Interviewer: The target is a histidine kinase from Rhizobium.

Target sequence: MNVAGTTSILLMEDEIFIAMDVENILHGAGFDRIETVSSCRAAEEWLTANDPDLVVMDIELTDGVARAIARSLRDRHIPFIVYTGAQRKMHPDALSFSEGVWLEKPCEPATLLTEVMRCIRQGPTSIVVDGCRESKKTR

Starting minibinder: MKYSEETKEALREALRRLIEIIKRNNPGGLSEEDVKEIFEELDKALEDPEPSYEDFYYILRLIRARAKQ

Designer: All structures and binding outcomes here are predictions from modeled interfaces, not measurements.

Interviewer: What does L15M do, in the binder's first helix?

Designer: It is predicted to be strongly beneficial and becomes the current lead. Like the leucine, methionine rests against target F17, while binder L60 loses contact with that ring. A flexible chain may fit better there, though the contacts alone don't explain the gain.

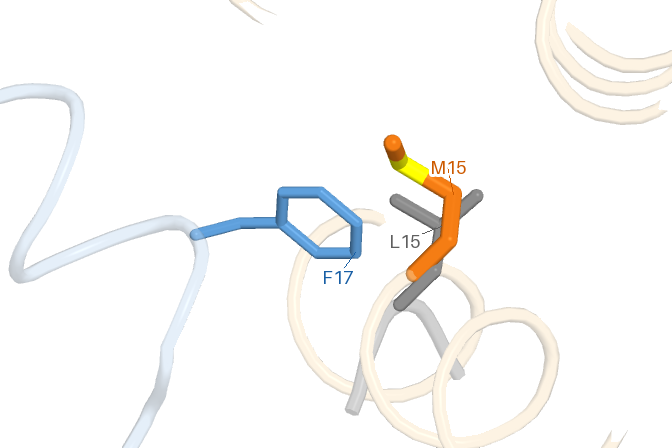
L15M beside target F17, with the old side chain gray, the new one orange and target residues blue. Throughout, dashed lines are the polar contacts of just the one model drawn; some don't hold up in repeat predictions, and the text doesn't count them.

Interviewer: And I21Y, further along that helix?

Designer: It scores far below the current lead. Isoleucine only grazes target I18, K105 and P106, whereas tyrosine presses on the latter two. Binder Y57 gains a hydrogen bond to target E23, but binder I22 and N25 lose their contacts, so the ring may displace its neighbors.

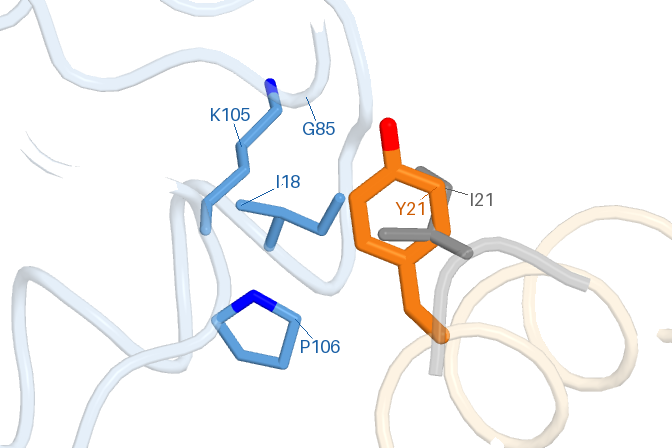
I21Y with target I18, K105 and P106.

Interviewer: What about N25L, near that helix's end?

Designer: The prediction is strongly deleterious. Asparagine touches target E104 and hydrogen-bonds to the backbone of target K105. Leucine cannot make that bond, which may be why no reliable pose emerges.

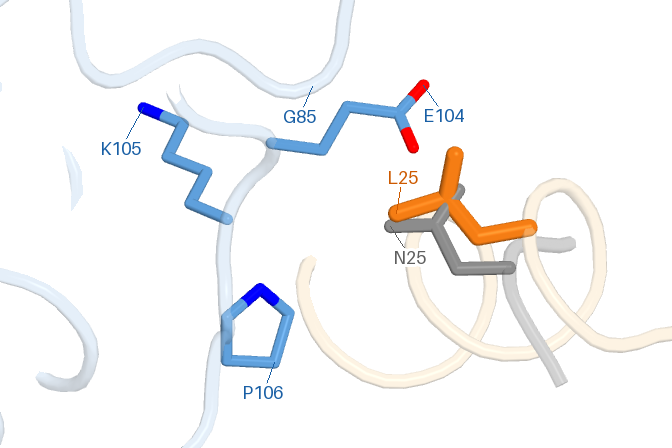
N25L with target E104, K105 and P106.

Interviewer: How does M15E fare?

Designer: Far below the current lead, with no convincing placement. Replacing methionine puts a charge against target F17, probably a poor partner for that nonpolar ring.

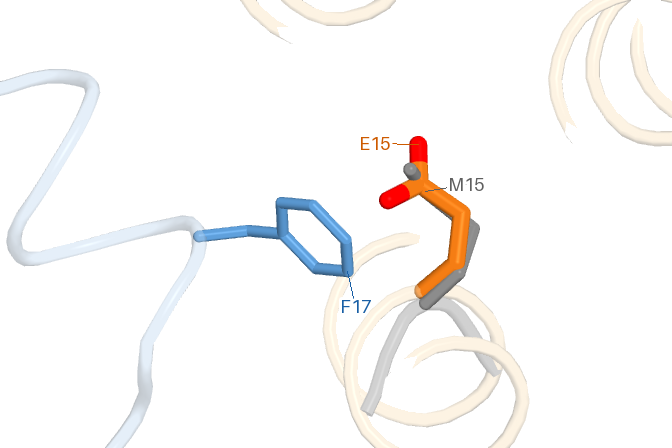
M15E laid onto the earlier pose, beside target F17.

Interviewer: And next door, A14R?

Designer: This is predicted to be strongly deleterious. Alanine sits against target F17, and with arginine the binding arrangement becomes uncertain, leaving no contacts to explain why.

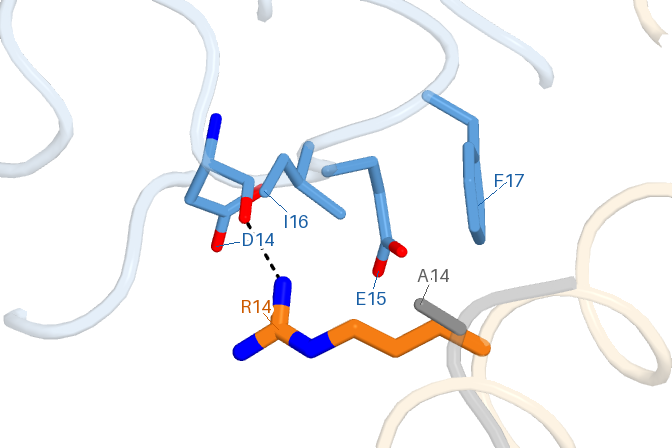
A14R with target E15, I16 and F17.

Interviewer: The next step pairs I21A and R24E in the first helix.

Designer: Together they score below the current lead. Alanine still brushes target K105 and P106 but no longer reaches target I18, and binder N25 leaves target E104. Position 24 has no steady contact with either side chain. Lost bulk or reversed charge could be responsible.

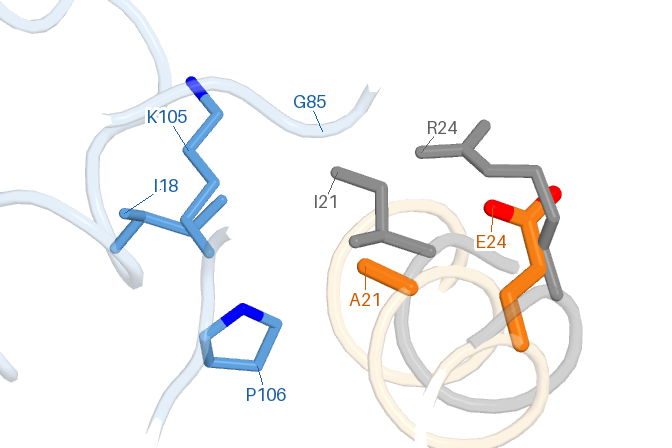
I21A and R24E with target I18, G85, K105 and P106.

Interviewer: What about I22V in the first helix with R64L in the third?

Designer: The pair is predicted to be highly deleterious. Valine keeps the contact with target P106. Leucine also lands there, giving up arginine's salt bridge to target D21, its hydrogen bond to the target C107 backbone and its contact with target P109. Those losses are plausible causes, but neither edit is isolated.

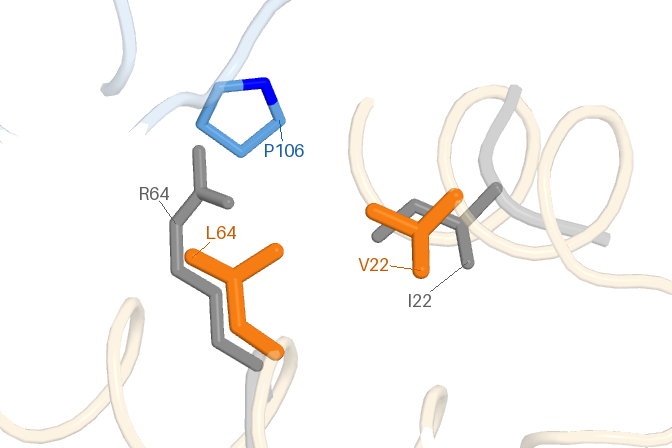
R64L and I22V near target P106, with the old binder laid onto the new pose.

Interviewer: And I21V alone?

Designer: It scores far below the current lead. Valine still skims target K105 and P106, but the light touch on target I18 goes, as does binder N25's contact with target E104. One methyl group may help seat this stretch of helix.

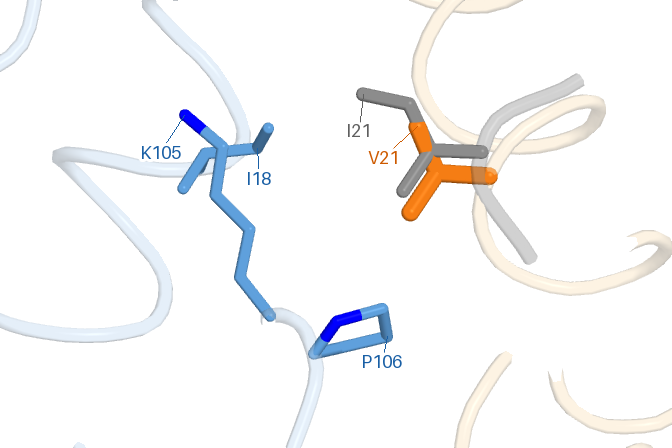
I21V with target I18, K105 and P106.

Interviewer: What happens with L11F, earlier in the helix?

Designer: A strongly deleterious prediction. Leucine nestles against target I16 and F17, while the phenylalanine variant finds no dependable pose. The rigid ring may be too large here.

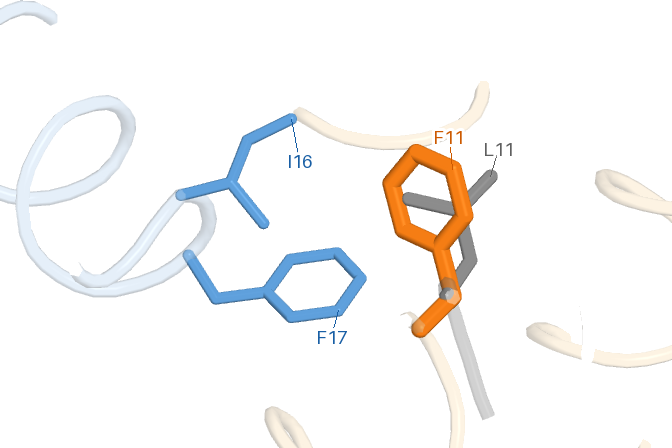
L11F with target I16 and F17.

Interviewer: And L60H, in the third helix?

Designer: That falls far below the current lead. Leucine lies against target M20 and D21, and with histidine the complex cannot be placed confidently. A polar ring may suit this spot poorly.

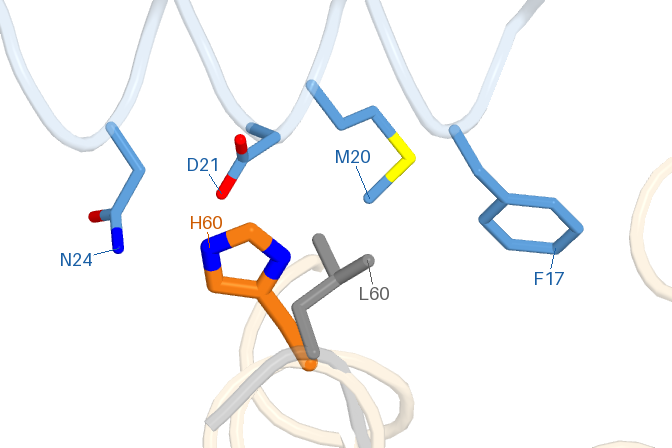
L60H laid onto the earlier pose, with target F17, M20 and D21.

Interviewer: What does N25H give?

Designer: It is predicted to be very deleterious, and its pose is unreliable. Histidine can form hydrogen bonds, but perhaps not with the geometry asparagine offers the target K105 backbone.

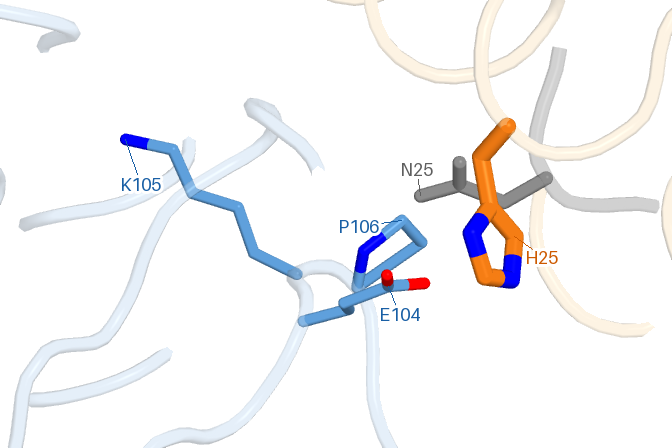
N25H with target E104, K105 and P106.

Interviewer: Now L18F in the first helix, with N26Y in the loop after it?

Designer: The pair scores above the current lead and replaces it. Leucine touches only target I18, while phenylalanine spans target F17, I18 and D21. Position 26 goes from no steady contact to lying against target E108 and hydrogen-bonding to it. Binder N25 also shifts from target E104 and K105 to P106. Both rings cover more of the target, and either could supply the gain.

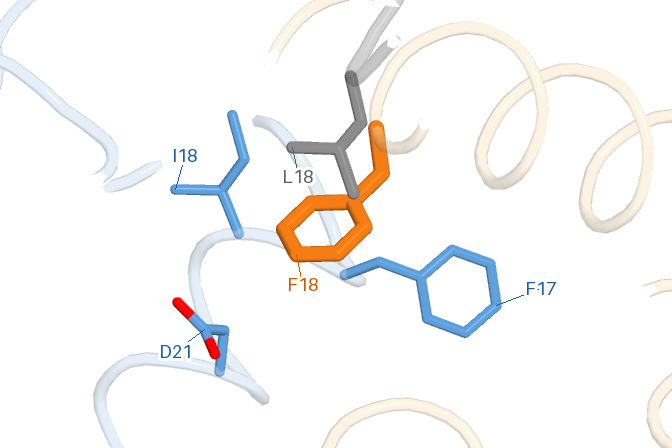
L18F with target F17, I18 and D21.

Interviewer: What about F18K with Y53D, in the third helix?

Designer: They are predicted to be strongly deleterious, yielding no trustworthy pose. Charges replace the rings that cover target F17, I18 and M20. That probably spoils the nonpolar packing, though the blame cannot be divided.

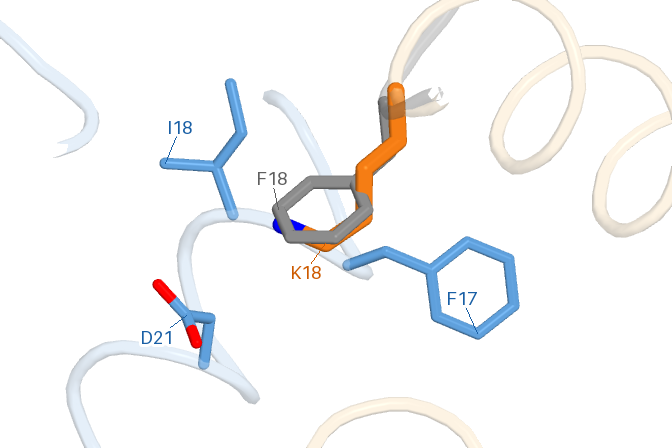
F18K laid onto the earlier pose, with target F17, I18 and D21.

Interviewer: And L60Y?

Designer: It scores far below the current lead. Leucine now sits on target F17 and M20, and tyrosine leaves both for target D21 and N24, hydrogen-bonding to D21. Binder L11 also loses target F17, and binder Y57 loses target E23. The new bond apparently cannot repay those losses.

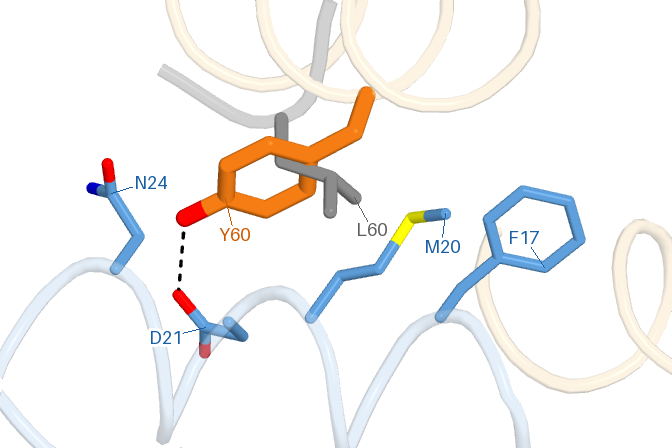
L60Y with target F17, M20, D21 and N24.

Interviewer: How does N25L fare on this lead?

Designer: Here it is predicted to be beneficial, and it joins the current lead. Asparagine's hydrogen bond to the target P106 backbone gives way to leucine packing against target P106 and C107. The same edit scores far below the earlier lead, so F18 and Y26 may place this position where a nonpolar chain fits.

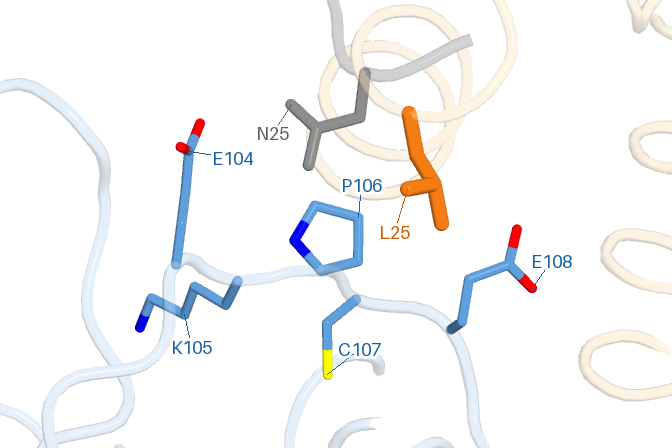
N25L with target K105, P106 and C107.

Interviewer: What about R64G?

Designer: The predicted effect is strongly deleterious. Glycine keeps none of arginine's contacts with target D21, C107 and P109, and binder Y57 and R61 lose hydrogen bonds to target N24. Arginine seems to anchor this helix, which glycine may also loosen.

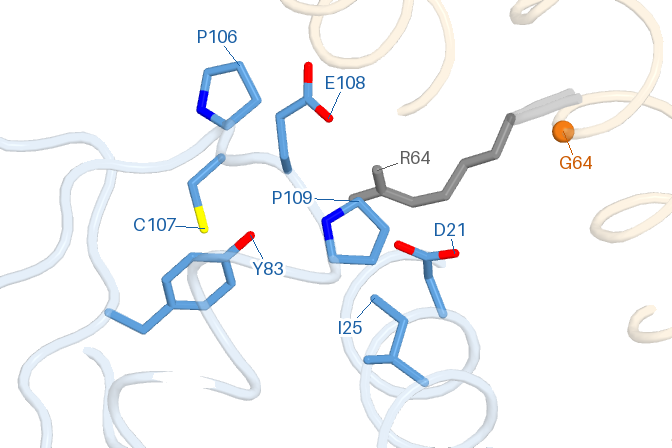
R64G with target D21, C107 and P109.

Interviewer: And I21Y together with S52K, in the loop before the third helix?

Designer: That is predicted to be neutral, so neither edit is kept. Tyrosine retains isoleucine's contacts with target I18 and P106, adds target K105 and hydrogen-bonds to target Y83. Position 52 has no steady contact before or after. The revised interface may accommodate the ring better, although S52K could contribute.

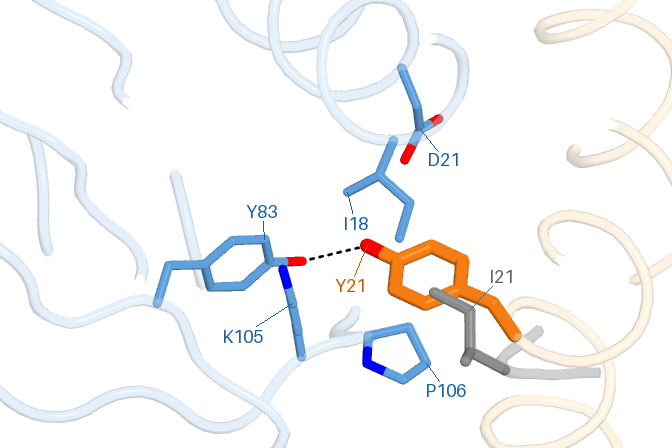
I21Y with target I18, Y83, K105 and P106.

Interviewer: What do Y26R and L60F do?

Designer: They score far below the current lead. Arginine trades tyrosine's packing and hydrogen bond at target E108 for a salt bridge. Phenylalanine keeps target F17 and M20 and adds D21, but binder Y57 loses target M20 and E23. Crowding at position 60 would fit the other rings tried there, though Y26R may also cost something.

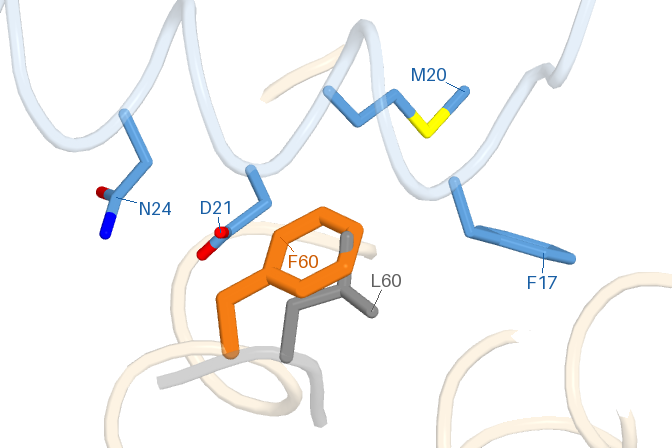
L60F with target F17, M20 and D21.

Interviewer: And A14R on this lead?

Designer: This time the prediction is neutral, and alanine stays. Arginine keeps the contact with target F17 and adds a salt bridge to target E15, while binder L11 loses target I16. Those changes may cancel.

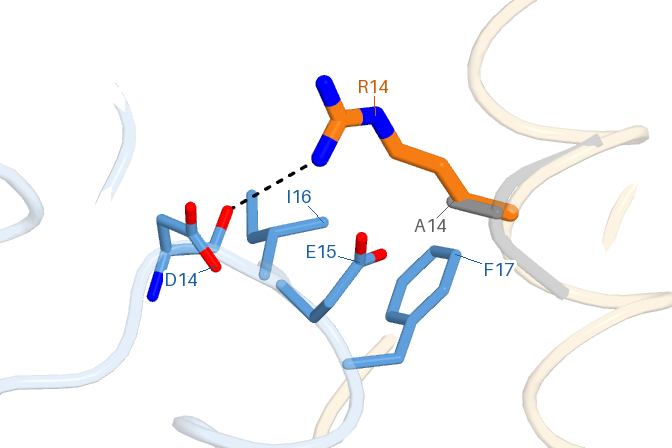
A14R with target E15, I16 and F17.

Interviewer: Which design comes out best?

Designer: The one carrying L15M, L18F, N25L and N26Y. It scores far above the start, with a confidently predicted interface.

Final sequence: MKYSEETKEALREAMRRFIEIIKRLYPGGLSEEDVKEIFEELDKALEDPEPSYEDFYYILRLIRARAKQ

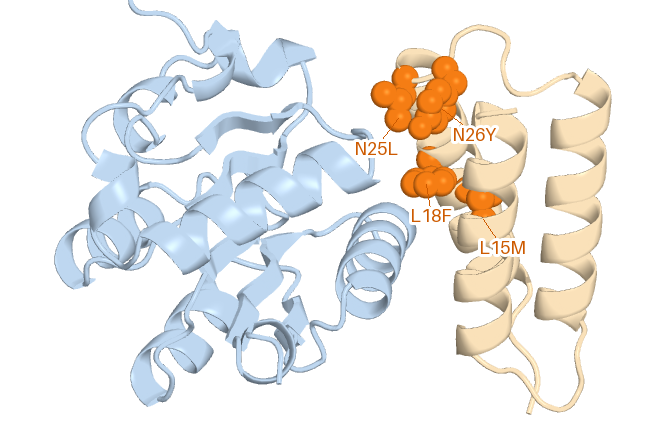
The final complex, with the target pale blue, the binder pale orange and changed side chains as orange spheres.

Interviewer: So what does this target want from a binder?

Designer: The predictions favor a nonpolar cover over target I16, F17, I18 and M20, supplied by binder L11, A14, M15, F18, F56 and L60, with Y53 and Y57 alongside. At target P106 and C107 they favor aliphatic chains, binder I21, I22 and L25, though L25 helps only once F18 and Y26 are present.

Around that core, binder R64 pairs with target D21 and the C107 backbone, and glycine there is costly. Binder R17 meets target E15, binder Y57 and R61 meet target E23 and N24, and binder Y26 and K68 meet target E108, though none of these is tested alone.

The predictions disfavor a negative charge at binder position 15, rings at 11 and 60, and smaller side chains at 21. An added hydrogen bond or salt bridge does not guarantee a gain, and an edit's effect can change with its neighbors.